Substitutions in a minibinder against Cryptococcus eIF5A

A phenylalanine sits on a helix of eukaryotic translation initiation factor 5A (eIF5A) from Cryptococcus, near strands that carry leucines, an alanine and several acidic residues. This surface is the target of an 87-residue minibinder. Every structure and binding effect described here is computed rather than measured.

Target sequence: MRLPIPHHPHLPSSKMAHHPNNDTYPVQFSALKKSNYVVLHNVPCKITDISTKHGEAEVHIVSVDIFTGKKYEDTVPSTQVMQVPNVTHEEYLLASIDDDDVLVLEHGAEGVPKYIKLPPGKLGEQITSNFHMDKTIVVVVLGAMGGEQVVSQKVT

Starting binder: QVERVHLSPRNKARLRSAMDRLREAARRGASEAELERVKEEAVREIEREIRADGDGYSEAEIYQIVAYMARRLSQLIRVLLILRALQ

Here is the predicted structure of the unmutated complex.
């Protein structure tokens, strides 16, 4: 079967492919446009450009990995069924940063903590600084296809 | 700036267990005063356990570890109370 990832080496993730999961759902390509999500090469991506060729017989998709920003491209028949990742953006209150730079995040309704590594770079530095100033911090966790990452903060 | 204190795996597990105790109490509707008592009891228990481990910590090191844990638990109490107020 032609799939959005036929050009990549097959990774051990094939065991995960046996897993019945709600990570993705099928969509006719005709329903996708710029800024929509799509799975390319088994990676959750956000579409940055779509163009057509050969009188709309083929479609060229340019996208970026939503976690890393790495560029992904593919050309597929316009009739291709694509997979779309279920993407979540969830807010958590920052309760603690441990000595291994693991964030302890609290979500009210369930009381179950979430443990996620401090994001790298400026965001992580700002979260650390604000936390040590005893500020109240809400972080946003991006989730897709088993991956999770803190992508922003709100300080109050 | 609050200094970081590096915790052994054993002490990190003790802190997480104490945090779980606070979460459980908050789920039961414990008052702020009750949460503070749970924290104080957990801290006393952890201090006794650290001393019983016999790892050679100085009195100053034990104080730093215990104070760090108490600060982390106090921060969790604040967050749990904020979350309750938002419901």
């Amino acid at each position: 079967m032609r799939l959005p990832i036929p050009h990549h080496p097959h990774l051990p993730s094939s065991k995960m492919a046996h897993h019945p999961n709600n990570d993705t759902y099928p969509v006719q390509f005709s329903a996708l446009k710029k800024s929509n999500y799509v799975v390319l090469h088994n990676v959750p991506c956000k579409i940055t450009d779509i163009s057509t060729k050969h009188g709309e017989a083929e479609v060229h998709i340019v996208s970026v990995d939503i976690f890393t920003g790495k560029k992904y491209e593919d050309t597929v028949p316009s009739t291709q069924v694509m997979q779309v990742p279920n993407v979540t953006h969830e807010e958590y209150l920052l309760a603690s940063i441990d000595d291994d730079d693991v964030l302890v995040l609290e979500h009210g309704a369930e009381g179950v903590p979430k443990y996620i590594k401090l994001p790298p770079g400026k965001l992580g530095e700002q979260i650390t600084s604000n936390f040590h100033m005893d500020k109240t911090i809400v972080v946003v966790v991006l989730g897709a296809m088993g991956g999770e990452q803190v992508v922003s903060q709100k300080v109050t | 700036q609050v200094e970081r204190v590096h915790l052994s795996p054993r002490n990190k597990a003790r802190l997480r267990s104490a945090m779980d105790r606070l979460r459980e109490a908050a789920r039961r509707g414990a008052s702020e005063a009750e949460l503070e008592r749970v924290k104080e009891e957990a801290v006393r228990e952890i201090e006794r356990e650290i001393r019983a481990d016999g790892d050679g910590y100085s009195e100053a090191e034990i104080y730093q570890i215990v104070a760090y844990m108490a600060r982390r638990l106090s921060q969790l109490i604040r967050v749990l109370l904020i979350l309750r107020a938002l419901q």

At the start, the binder's Arg4, Lys12, Arg16 and Arg23 form salt bridges with the target's acids, while its third helix lies against target Leu93, Ala95, Glu106 and Phe131. Substituted residues are always the binder's, and residues numbered above 87 are always the target's. Each trial is compared with the baseline, the best design so far.

Modeling suggests that with tyrosine in place of Lys12, the binder retains its affinity. This first-helix lysine forms salt bridges with Asp99 and Asp100, whereas the ring rests against Asp98 and Asp99. New contacts from binder Tyr68 to His132 and binder Gln75 to the Phe131 backbone may offset the lost charge. The baseline keeps lysine.

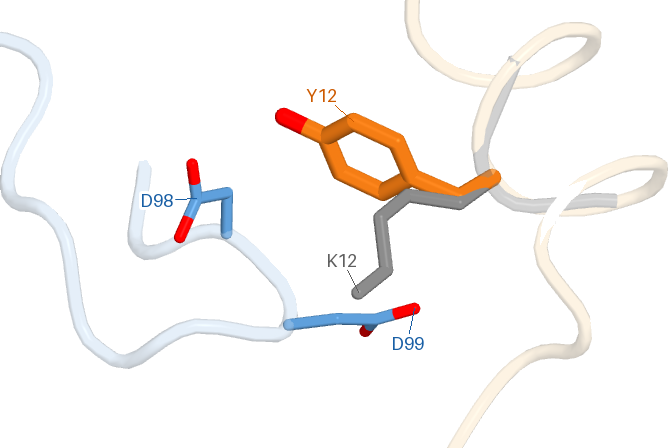
Tyrosine (orange) in place of Lys12 (gray) beside target Asp98 and Asp99 (blue), with the old binder laid onto the new pose. Each close-up shows one of several predicted models, with close polar atoms joined by dashes; only those that persist from model to model count as bonds in the text.

Incorporating glutamate in place of Lys12 is predicted to reduce affinity. The variant cannot be placed reliably, so its contacts are unknown. Since neutral tyrosine is tolerated, repulsion from the target's aspartates is a likelier cause than the loss of salt bridges alone.

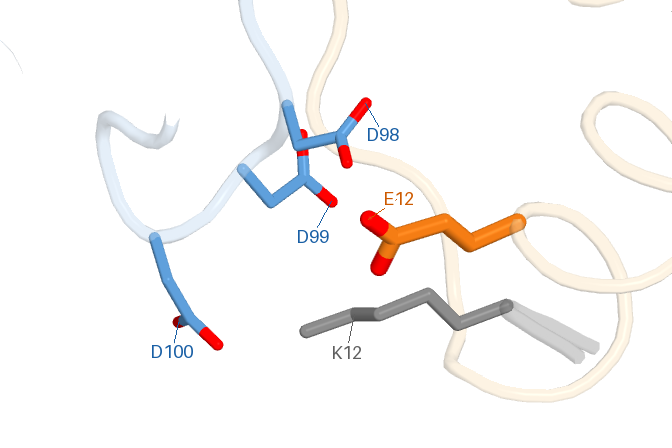
Glutamate in place of Lys12, with target Asp98, Asp99 and Asp100.

In the mutant with valines in place of Arg4 and Arg23, predicted binding is diminished. Arg4, in the opening loop, pairs with Asp101, and Arg23, on the first helix, pairs with Glu106 and touches Pro113. Valine can form neither salt bridge, but the new pose is uncertain and neither substitution can be blamed alone.

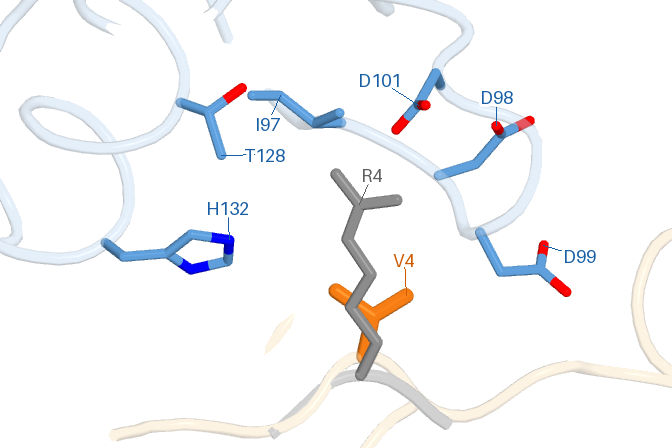
Valine in place of Arg4, laid onto the earlier pose, with target residues including Asp98, Asp99 and Asp101.

With asparagine in place of Lys12 and isoleucine in place of Val79, the design is expected to prove an equivalent binder. Asparagine only grazes Asp99, while the third-helix isoleucine keeps valine's contacts with Leu93 and Ala95 but loses Glu106. The lysine's charge again looks dispensable, although the two effects could cancel. Neither is kept.

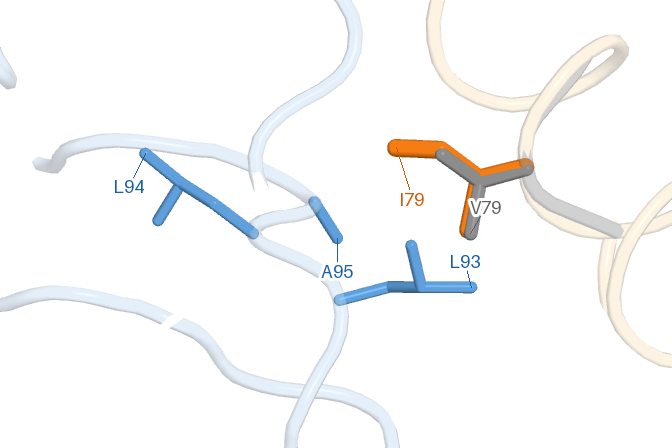
Isoleucine in place of Val79 beside target Leu93, Leu94 and Ala95, with the old binder laid onto the new pose.

Modeling suggests that with threonine in place of Ser31 and isoleucine in place of Arg72, the binder gains affinity. Loop position 31 has no lasting target contact either way, and both residues at third-helix position 72 lie against Phe131. A compact hydrocarbon may suit that ring better than a flexible, charged chain, but this trial cannot separate the substitutions. Both enter the baseline.

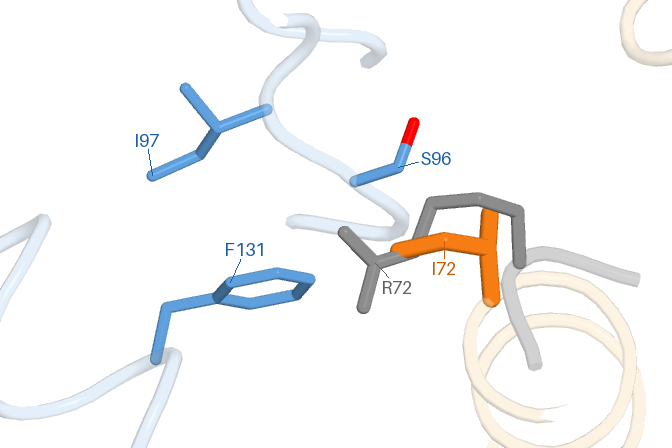
Isoleucine in place of Arg72, with target Ser96, Ile97 and Phe131.

Incorporating asparagine in place of Gln75 is predicted to boost affinity greatly. The third-helix glutamine touches Phe131 and hydrogen-bonds to Asp134. Asparagine, one methylene shorter, bonds instead to the backbone of Leu94 and Ala95. An amide can both donate and accept hydrogen bonds, and the shorter one probably meets this strand with good geometry and less flexibility to surrender. The substitution is carried forward, although binder Leu7 loses its backbone bond to Asp99.

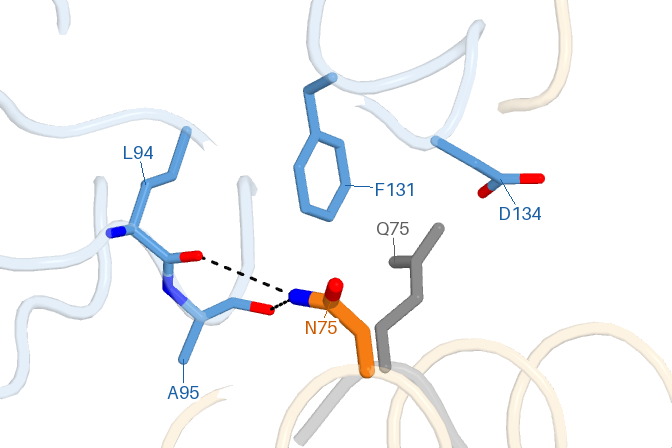
Asparagine in place of Gln75, with target Leu94, Ala95, Phe131 and Asp134.

In the mutant with isoleucine in place of Leu76, computed binding is sharply diminished. Contact moves from Glu106 to Ala95, and the neighbours suffer: binder Ile72 leaves Phe131, Asn75 loses its bond to Leu94, and Arg78 loses one to the Asp134 backbone. New contacts from binder Arg4 and Val79 do not compensate. Isoleucine branches closer to the backbone than leucine, which may alter how the whole helix sits.

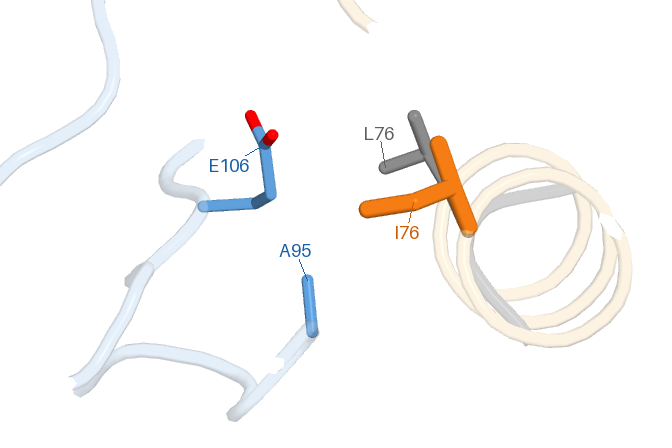
Isoleucine in place of Leu76, with target Ala95 and Glu106.

With asparagine in place of Ile82, the design is expected to prove a far inferior binder. Isoleucine, late in the third helix, covers Leu93, whereas asparagine scarcely reaches Leu93 or Thr136. Binder Asn75 also loses its bond to Leu94. A small polar group is a poor partner for leucine, and this packing may help hold the nearby hydrogen bonds in position.

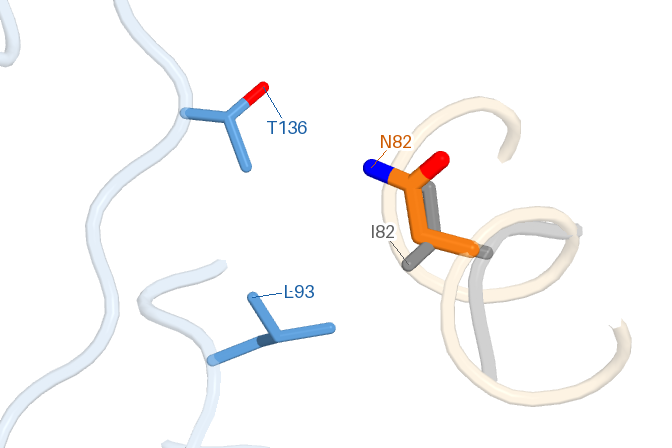
Asparagine in place of Ile82, with target Leu93 and Thr136.

Modeling suggests that with tyrosine in place of Ile82 and glutamate in place of Gln87, the binder loses affinity. Tyrosine still meets Leu93, and the terminal residue still only brushes Ala109, so the contacts do not explain the loss. Either the ring's bulk or extra negative charge near an acidic surface could contribute.

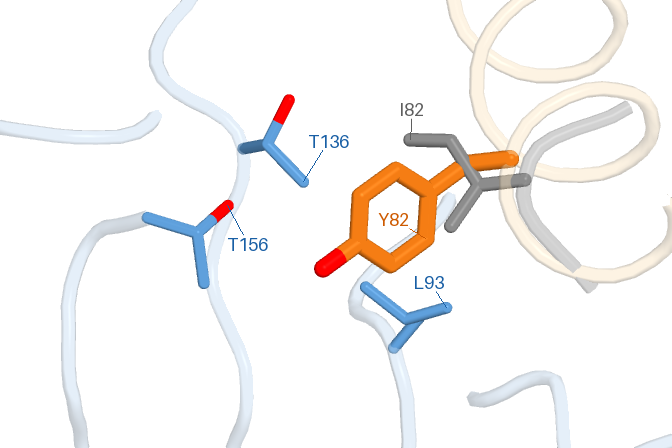
Tyrosine in place of Ile82, with target Leu93, Thr136 and Thr156.

Incorporating valine in place of Ile72 is predicted to reduce affinity. In the current baseline, isoleucine contacts both Ser96 and Phe131. Valine, one carbon smaller, loses the ring and only skims Ser96, although binder Arg4 gains a bond to the Asp98 backbone. The position appears to need reach as well as hydrophobicity.

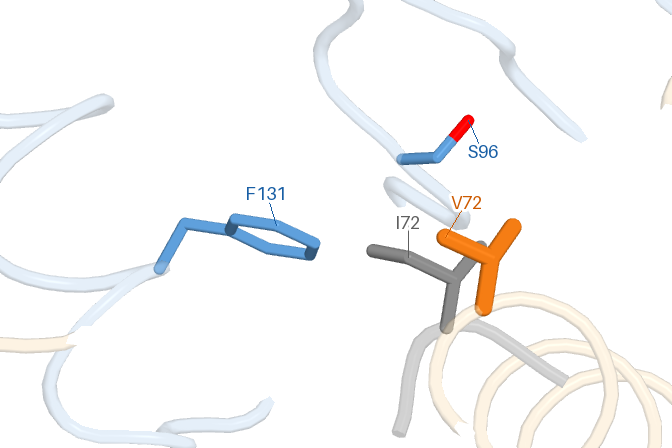
Valine in place of Ile72, with target Ser96 and Phe131.

In the mutant with lysine in place of Arg4, predicted binding is preserved. Lysine keeps the salt bridge to Asp101, suggesting that either positive group serves here. The baseline retains arginine.

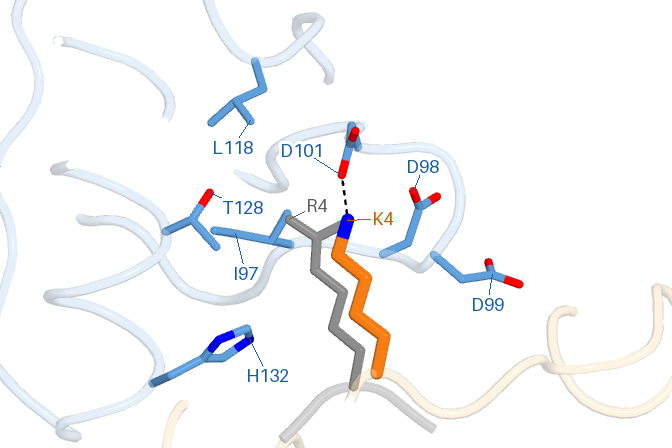
Lysine in place of Arg4, with target residues including Ile97, Asp98 and Asp101.

With tyrosine in place of Arg16, the design is expected to prove a superior binder. By now this first-helix arginine only lies against Tyr115, without its original salt bridge. Tyrosine rests on target Pro9 and hydrogen-bonds to Asp98, plausibly putting both ring and hydroxyl to use. The binder's opening loop also gains contacts, from Gln1 to His132 and from Arg4 to Ile97 and the Asp98 backbone. Tyrosine joins the baseline.

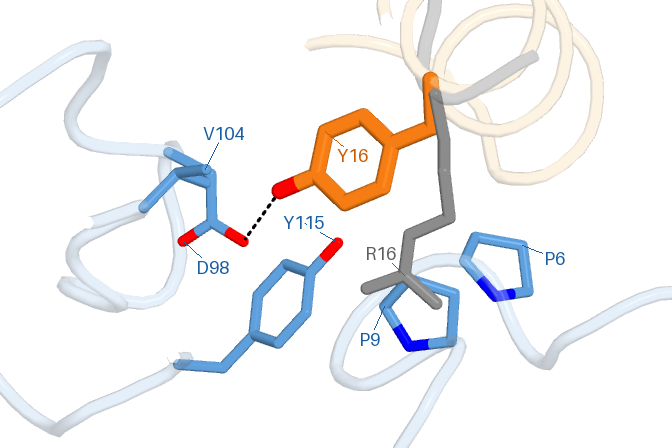
Tyrosine in place of Arg16, with target Pro6, Pro9, Asp98, Val104 and Tyr115.

Modeling suggests that with alanine in place of Arg28, the binder retains its affinity. Neither residue at this first-helix position steadily engages the target, which probably explains the indifference. The baseline is unchanged.

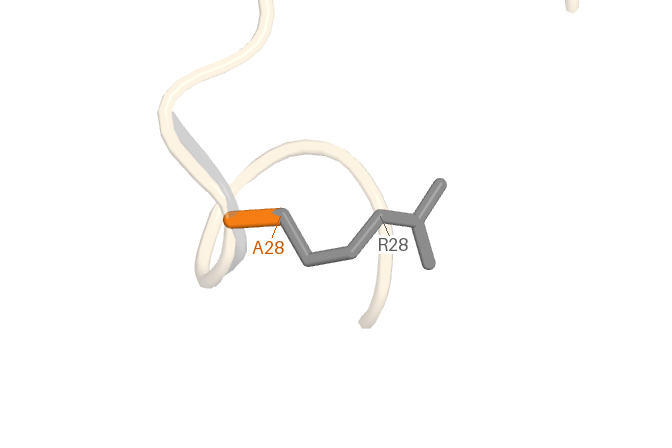
Alanine in place of Arg28, with no target residue close enough to draw.

Incorporating isoleucine in place of Glu3 and methionine in place of Leu83 is predicted to reduce affinity. Position 3 nearly loses contact with His132, and the recent gains at binder Gln1 and Arg4 disappear, though Arg4 now touches Asp99. On the third helix, methionine keeps leucine's partners, Leu93, Glu106 and His107, and adds Gly108. The loosened loop is a plausible cause, but neither substitution is tested alone.

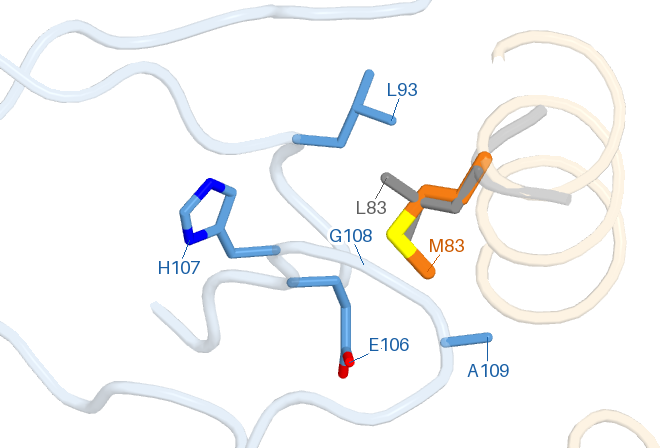
Methionine in place of Leu83, with target Leu93 and Glu106 through Ala109.

In the mutant with methionine in place of Ile65, computed binding is preserved. This position lies on the third helix, yet neither side chain makes lasting contact with the target. Isoleucine stays.

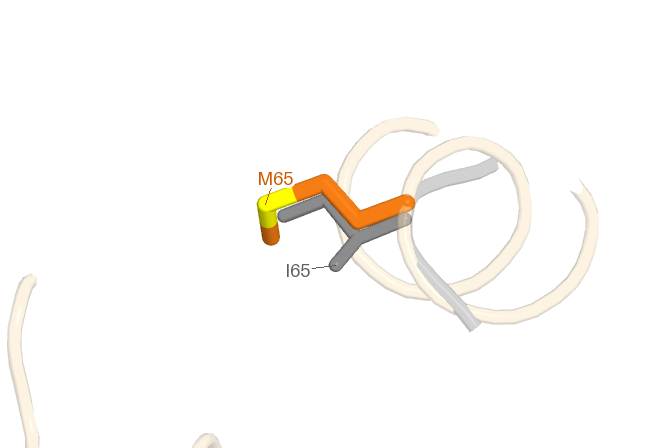
Methionine in place of Ile65, with no target residue near enough to show.

With proline in place of Val2, the design is expected to prove an equivalent binder. Valine's backbone hydrogen-bonds to that of His132, while proline makes no persistent contact. A bond so near a chain end may be worth little. The baseline keeps valine.

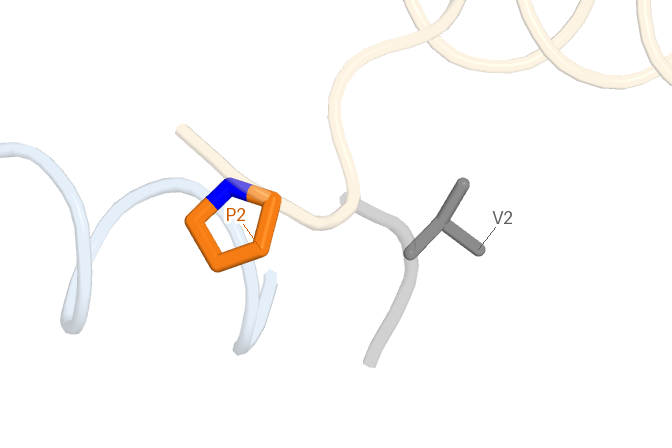
Proline in place of Val2, with the old binder laid onto the new pose and no target residue close enough to draw.

Modeling suggests that with proline in place of Ala13, the binder retains its affinity. Alanine has no steady partner, whereas proline touches target Leu3. Binder Leu7 regains its bond to Asp99 and binder Tyr16 reaches Val104, while binder Glu3 leaves His132. Proline usually strains a helix, so gains and costs may balance. It is not kept.

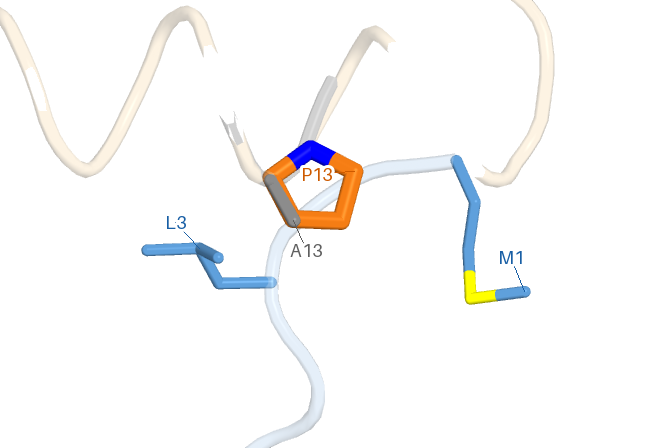
Proline in place of Ala13, with target Met1 and Leu3.

The best design overall carries tyrosine in place of Arg16, threonine in place of Ser31, isoleucine in place of Arg72 and asparagine in place of Gln75. It is predicted to bind far better than the starting design, and its interface is modelled with confidence.

Final binder: QVERVHLSPRNKARLYSAMDRLREAARRGATEAELERVKEEAVREIEREIRADGDGYSEAEIYQIVAYMARILSNLIRVLLILRALQ

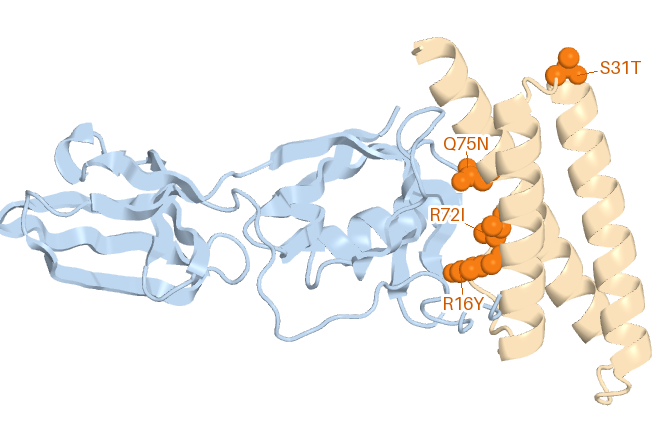
The final complex, with the target pale blue, the binder pale orange and side chains that differ from the start as orange spheres.

Against this target, the predictions favor a closely fitted third helix. Asparagine at binder position 75, bonded to the backbone of Leu94 and Ala95, gives the largest gain. Around it they favor isoleucine at 72 against Phe131, leucine at 76 against Glu106, and aliphatic residues at 79, 82 and 83 over Leu93. Shape matters as well as polarity, since valine at 72 is disfavored, and isoleucine at 76 and asparagine at 82 are strongly so.

Along the target's acidic stretch, the predictions favor tyrosine at binder position 16 and support keeping positive residues at 4 and 23, facing Asp101 and Glu106, although those two charges are only removed together. Position 12 accepts a positive or neutral side chain, but a negative one beside those aspartates is best avoided.